The starting design is a 78-residue minibinder against an esterase from Bacillota. All structures here are computed, and the effect of each change is inferred from those models rather than measured.

Target sequence: MFIYKHEVQYYETDRMGITHHSNYVRWMEEARTLFLREIGWPYERIEEEGIISPVTSLSCEYKATSTFADEISIEITVKGVKSARLSFEYRMLNQDGTIVCTAVSEHSFMSKEGKFVNLKRDYPIFFDLLKEQSELK

Starting binder sequence: MKEFWEVILELLDILEEIIEEFGDDSEKAYAKAKEALEKYKGEYSEDQMDHLYDLVEVVLDDGYTKSEIISIYKLVFN

Predicted structure:
Amino acid sequence: MFIYKHEVQYYETDRMGITHHSNYVRWMEEARTLFLREIGWPYERIEEEGIISPVTSLSCEYKATSTFADEISIEITVKGVKSARLSFEYRMLNQDGTIVCTAVSEHSFMSKEGKFVNLKRDYPIFFDLLKEQSELK
Amino acid sequence: MKEFWEVILELLDILEEIIEEFGDDSEKAYAKAKEALEKYKGEYSEDQMDHLYDLVEVVLDDGYTKSEIISIYKLVFN
Repeated sequence: MFIYKHEVQYYETDRMGITHHSNYVRWMEEARTLFLREIGWPYERIEEEGIISPVTSLSCEYKATSTFADEISIEITVKGVKSARLSFEYRMLNQDGTIVCTAVSEHSFMSKEGKFVNLKRDYPIFFDLLKEQSELK
Repeated sequence: MKEFWEVILELLDILEEIIEEFGDDSEKAYAKAKEALEKYKGEYSEDQMDHLYDLVEVVLDDGYTKSEIISIYKLVFN
């Protein structure tokens, strides 16, 4: 389990002082970026290999509000990985341990030529790292 | 000879039918998918045939639906 800590900024809140719901999606990307860097496959490396990894779907469940200066812990885990498919789960907790958001993101892997990339076959080290992470839960 | 995009769409329709009938039996579903690909052999390039084989895998192993695959192609190609 990898944890990204984010402090809610004033510009992330609406007129009522409540974190705008779109920011939770931005925090998912930040957590994912840092996680991939931590395991040795930052997006820069993925792109150098000629891989495009689009986000194919996102879902969020908003459990509680957050506000300026709250410290949010974004827990990211690999939900699953297949040959051309990667899923992440997210839990976002405030400083009190209250869950403010839970989320899932789905990702594919494509070449620049528009073919699906088979991670298991063509990038087995990367696949094995992701698979290992999915099993550590 | 059909345009390759039309072949992709045709294969996706065939794979949906295979999953509906044989979705509980991976080996049988793959056998039916390979059988379906026979009609394209010799009519399309080696690269095109490899693309179709990869497509069978992402549908049967990775669980992508036709709708998801079309959406992914649109994200990449605009």

The binder meets the target with helix 3, helix 4 and the loop between them. Its L55, V58, I69, I72 and Y73 gather around target F116, and I72, Y73 and V76 cover target M110. Binder D62, G63, Y64 and E68 engage the target's K82–R85 stretch, largely through polar contacts. Along helix 3, binder H51 rests against target K115, D54 forms a salt bridge with target R121, and E57 hydrogen-bonds to target S83 and N118.

## Candidate 1: F77Y

The sequence containing F77Y is predicted to bind about as tightly as the start. Binder F77, in helix 4, lies against target E113 and G114. Tyrosine stays against G114 and hydrogen-bonds to the backbone of both, but exposed hydrogen bonds may gain little over those with water. F77 stays.

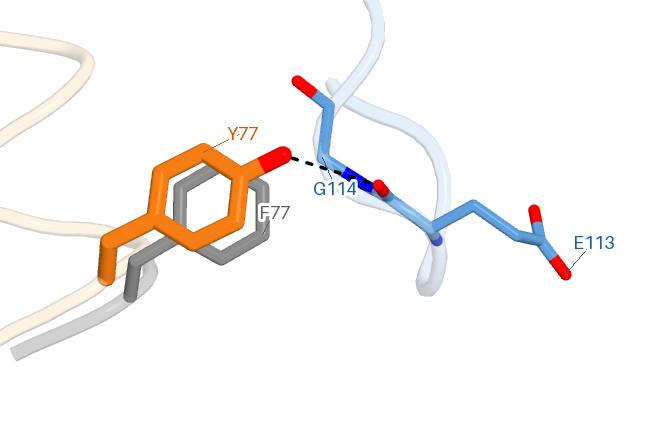
F77Y beside target E113 and G114, with the old side chain gray, the new one orange and target residues blue. These views use one predicted model apiece and draw its polar contacts as dashes; the text follows the consensus of the predictions, so the two can differ.

## Candidate 2: D62F

Predicted affinity after D62F stands far below that of the working design. Binder D62, at the end of helix 3, nestles against target K82 and S83 and hydrogen-bonds to the backbone of S83 and A84. The variant cannot be placed reliably on the target. A bulky ring unable to accept those bonds probably suits this polar spot poorly.

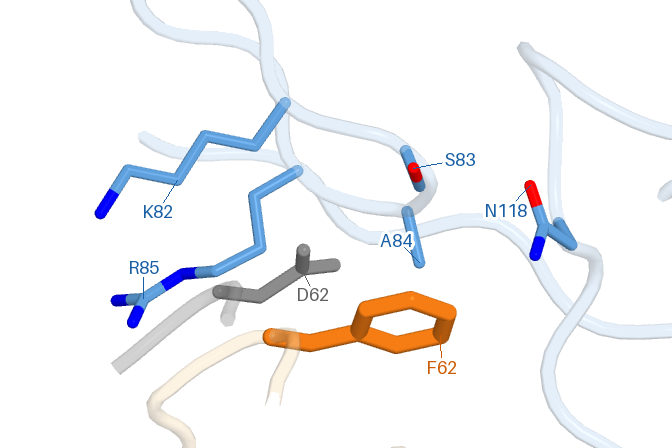
D62F with target K82, S83, A84, R85 and N118.

## Candidate 3: Y64E

The Y64E variant is expected to perform worse than the working design. Binder Y64, in the loop, leans on target A84 and R85 and hydrogen-bonds to the A84 backbone. With glutamate, the binding arrangement is uncertain. A possible attraction to R85 apparently cannot replace the phenol side chain.

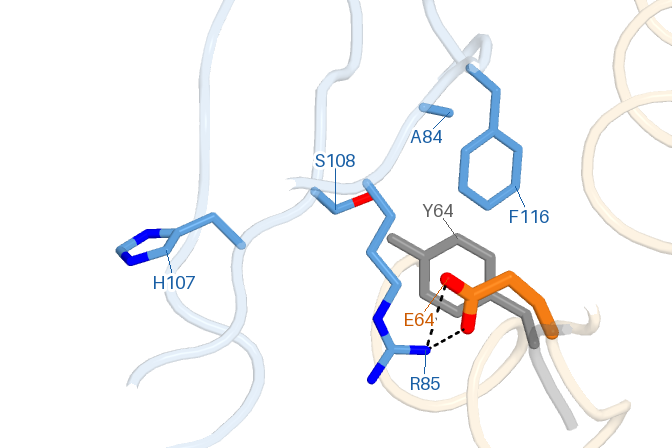
Y64E with target A84, R85, H107, S108 and F116.

## Candidate 4: E68A

If E68A is applied, modelled binding goes down. Binder E68, in helix 4, forms a salt bridge with target R85, which alanine cannot make. Losing that charge pair is a plausible cause, though the variant's placement is too doubtful to confirm it.

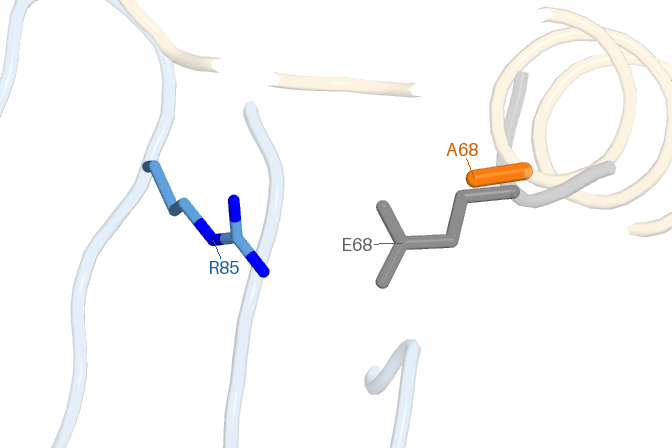
E68A beside target R85.

## Candidate 5: G63S

With G63S, predicted binding is essentially as tight as before. This binder loop position hydrogen-bonds to target R85 through its main chain, and serine does the same, which likely explains the tolerance. The starting sequence remains the working design.

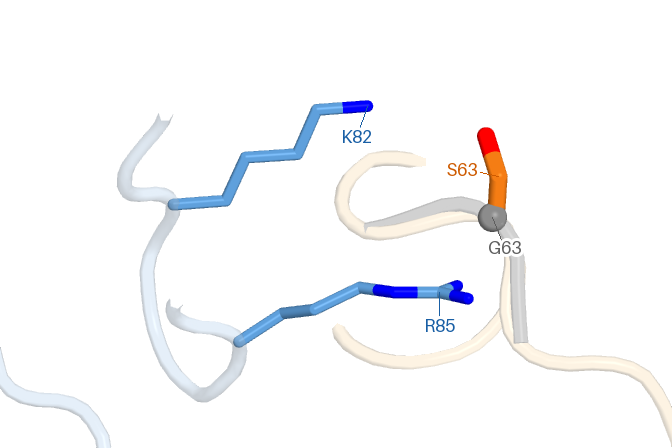
G63S with target K82 and R85.

## Candidate 6: H51Q

Computed affinity after H51Q stands above that of the working design. Histidine and glutamine both lie against target K115 from helix 3. The new contacts are elsewhere: binder D47 forms a salt bridge with K115, and the backbone of binder D61 hydrogen-bonds to target K82. The more flexible glutamine may let the lysine settle toward D47. H51Q is carried forward.

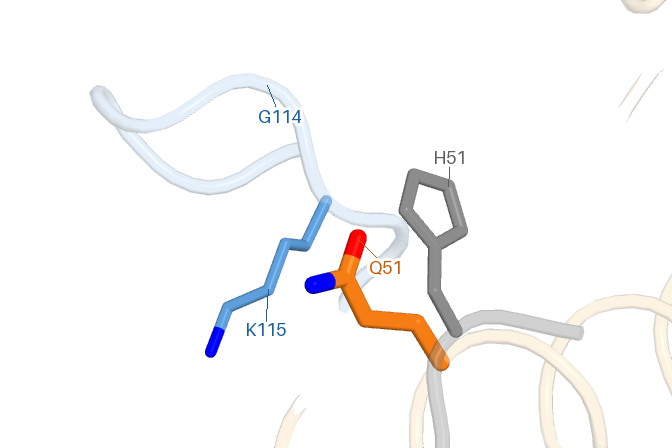
H51Q with target G114 and K115.

## Candidate 7: Y64E

Now combined with H51Q, the Y64E variant is predicted to perform far worse than the working design. Binder Y64 here touches target R85 and still bonds to the A84 backbone, while glutamate again leaves no dependable model of the complex. The gain at position 51 does not appear to free the binder from needing tyrosine.

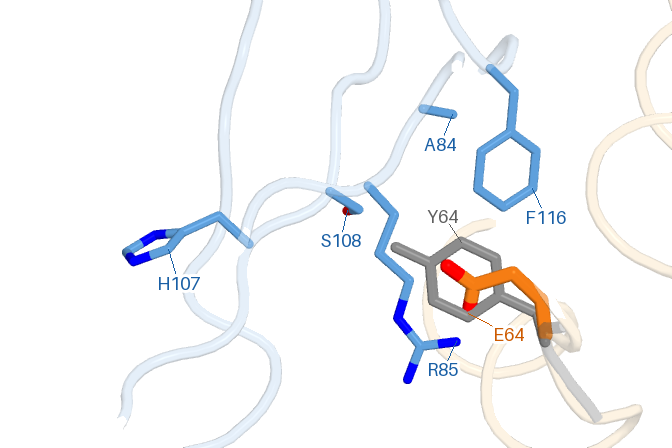
Y64E laid onto the earlier design's pose, with target A84, R85, H107, S108 and F116.

## Candidate 8: Y64F

Applying Y64F lowers predicted binding. Phenylalanine touches target A84, R85, S108 and F116, but lacks the hydroxyl that bonds to the A84 backbone. Binder E57, D61 and Y73 also lose contacts with target S83, K82 and F116, respectively. Together with the glutamate results, this suggests that the position needs the hydroxyl as well as the ring, so Y64 stays.

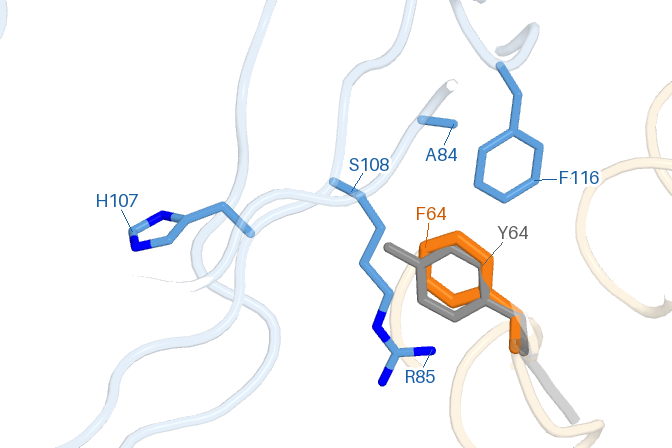
Y64F with target A84, R85, H107, S108 and F116.

## Candidate 9: D61E

The sequence containing D61E is modelled as binding with much the same tightness. Binder D61, in helix 3, reaches target K82 through a backbone hydrogen bond, whereas glutamate only grazes K82. That bond seems dispensable, and the change is not kept.

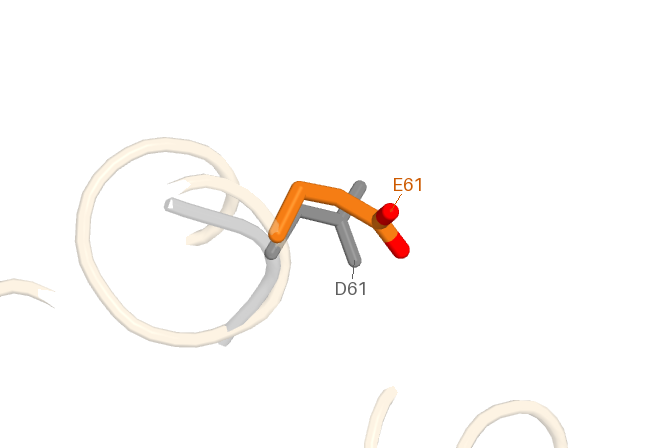
D61E, with no target residue close enough to draw.

## Candidate 10: Y73T

Expected affinity after Y73T falls below that of the working design. Binder Y73, in helix 4, lies across target M110 and F116. The shorter threonine just brushes M110 and no longer reaches F116, probably leaving this hydrophobic patch poorly covered. A new contact between binder F77 and target E113 does not make up for it.

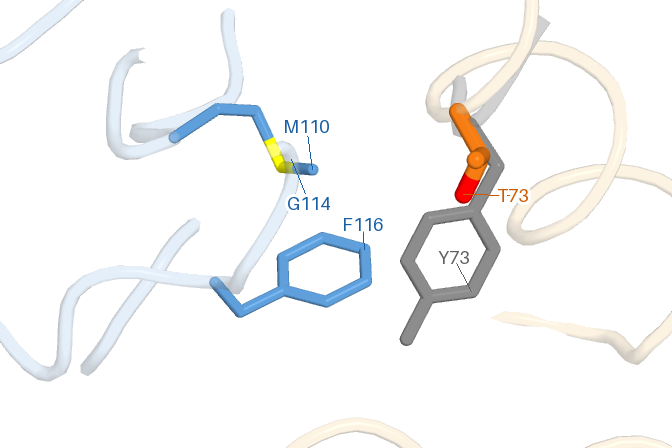
Y73T with target M110, G114 and F116.

## Candidate 11: D61Y

The D61Y variant is predicted to perform on par with the working design. The binder's backbone bond to target K82 again gives way to a glancing contact. Binder Y64 gains contact with target A84, while E57 loses its bond to target S83. With both an acid and an aromatic tolerated, side chain 61 appears to matter little, and D61 stays.

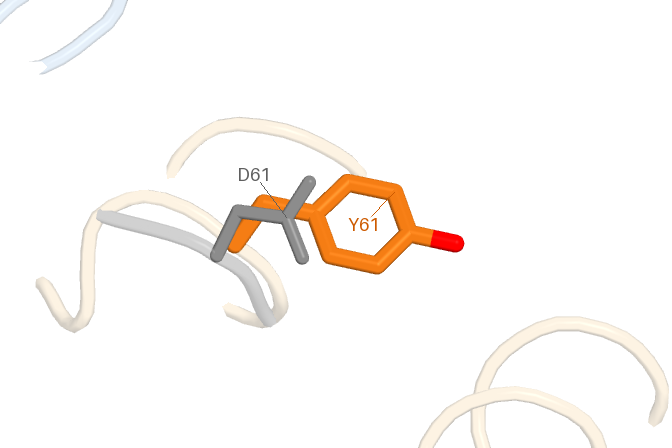
D61Y, with no target residue near enough to show.

## Candidate 12: Y73D

With Y73D applied, computed binding drops. Aspartate gives up the tyrosine's contacts with target M110 and F116 and finds no stable partner. Binder I72 also leaves target S108, although Y64 and F77 pick up contacts. As with threonine, the likely problem is a short polar side chain where the target offers a broad nonpolar surface.

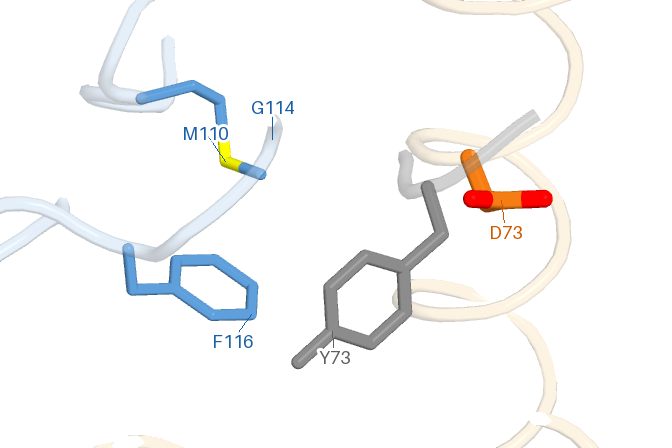
Y73D with target M110, G114 and F116.

## Candidate 13: L75D

The sequence containing L75D is predicted to bind more loosely. Binder L75, in helix 4, lightly touches target P54 and V55, while aspartate makes no lasting contact. Binder D61 and I72 lose contacts with target K82 and S108, though Y64 gains some. The leucine's slight contact hardly explains the decline alone; a charge beside nonpolar residues, or a less stable helix, may contribute.

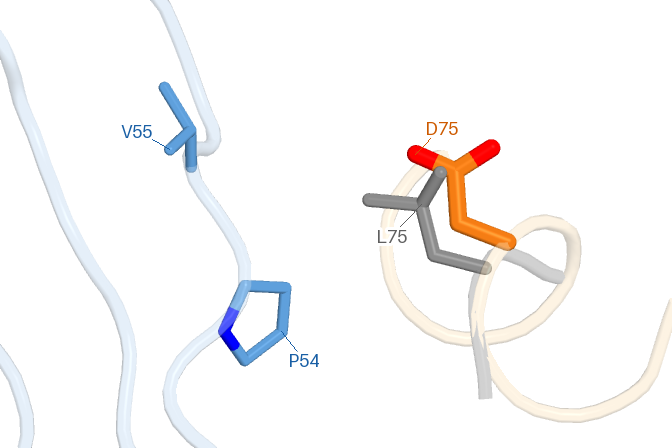
L75D with target P54 and V55.

## Candidate 14: D54Q

Predicted affinity after D54Q rises above that of the working design. Binder D54, in helix 3, trades its salt bridge with target R121 for glutamine's contact with F116 and N118 and hydrogen bonds to N118 and the V117 backbone. The longer, neutral amide can both donate and accept, which plausibly suits this target loop. Binder D62 gains a hydrogen bond to target S83, while E57, D61 and Y64 lose theirs to S83, K82 and A84. D54Q joins H51Q in the working design.

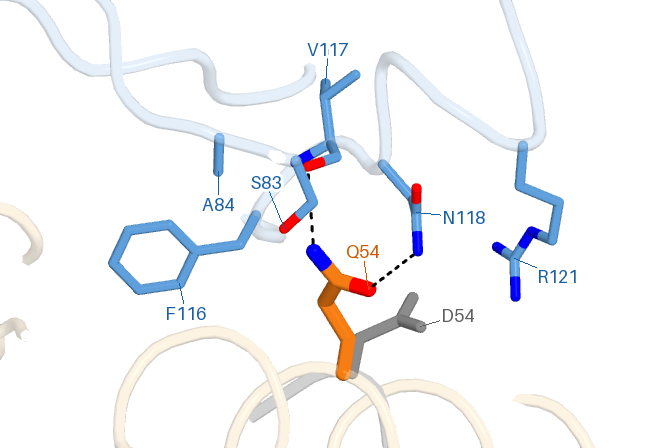
D54Q with target S83, A84, F116, V117, N118 and R121.

## Candidate 15: E57V

The E57V variant is expected to perform far better than the working design. Binder E57, in helix 3, touches target S83 and hydrogen-bonds to N118, whereas valine only skims them. Binder D50 gains a salt bridge with target K115 and Q54 moves against the same lysine, while I72 loses contact with target M110. Valine's own contacts do not explain the gain; removing a long, charged side chain may let the helix seat better. E57V is carried forward.

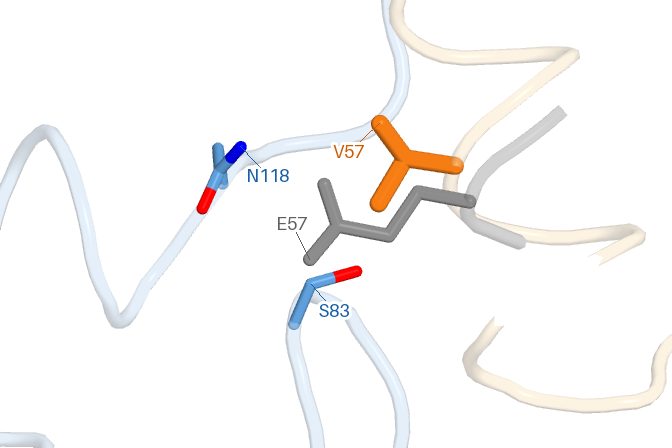
E57V with target S83 and N118.

## Candidate 16: V56A

If V56A is applied, modelled binding stays about flat. Neither valine nor alanine at this helix 3 position of the binder is in sustained contact with the target, which fits the lack of effect. V56 stays.

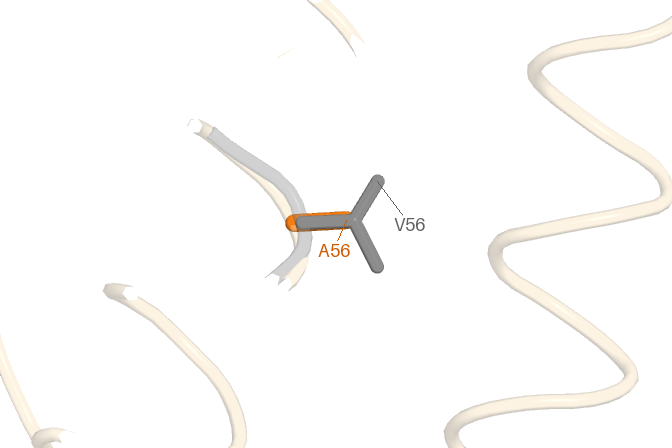
V56A, with no target residue in drawing range.

## Candidate 17: S26T

The sequence containing S26T is predicted to bind with roughly unchanged tightness. Binder position 26 is in helix 2, and neither serine nor the similar threonine engages the target. The change is not kept.

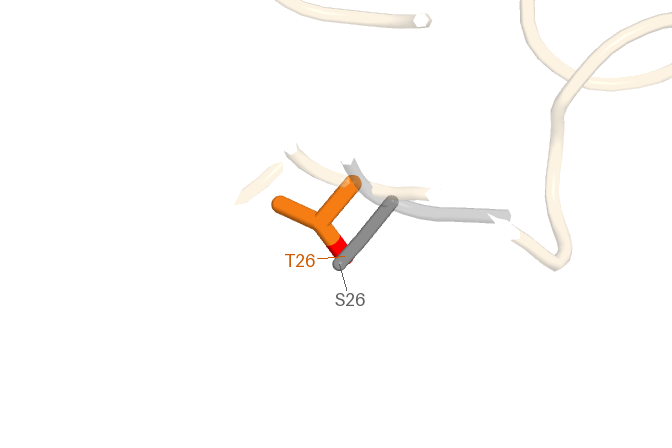
S26T, with no target residue nearby to draw.

## The final design and what the target favors

The best design carries H51Q, D54Q and E57V. It is predicted to bind far better than the start, with a confidently modelled interface.

Final binder sequence: MKEFWEVILELLDILEEIIEEFGDDSEKAYAKAKEALEKYKGEYSEDQMDQLYQLVVVVLDDGYTKSEIISIYKLVFN

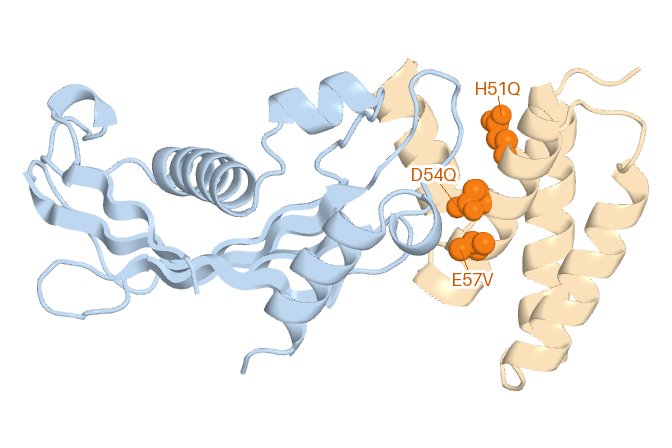
The whole final complex, with the target pale blue, the binder pale orange and side chains that differ from the start as orange spheres.

The predictions favor a hydrophobic core around target F116, supplied by binder L55, V58, I69, I72 and Y73. Binder Y73, V76 and F77 cover target M110, and L75 lies against target P54 and T56. Of these, positions 73 and 75 favor their large side chains over the short polar ones tried, and 77 accepts either phenylalanine or tyrosine. The rest are implicated by contacts alone.

At the target's K82–R85 stretch, the models favor a small hydrogen-bond acceptor, aspartate, at binder 62 and tyrosine at 64, which ends up bonding to target S108. They also prefer glutamate to alanine at 68, although its salt bridge is absent from the final interface.

Along the target's G114–N118 loop, they favor neutral amides at binder 51 and 54 and a compact, uncharged valine at 57, with D47 and D50 pairing with target K115. Binder positions 26, 56, 61 and 63 tolerate the changes tried. The things to avoid are a bulky ring at 62, losing the ring or hydroxyl at 64, removing the acid at 68, and shrinking 73 or 75 to a polar side chain.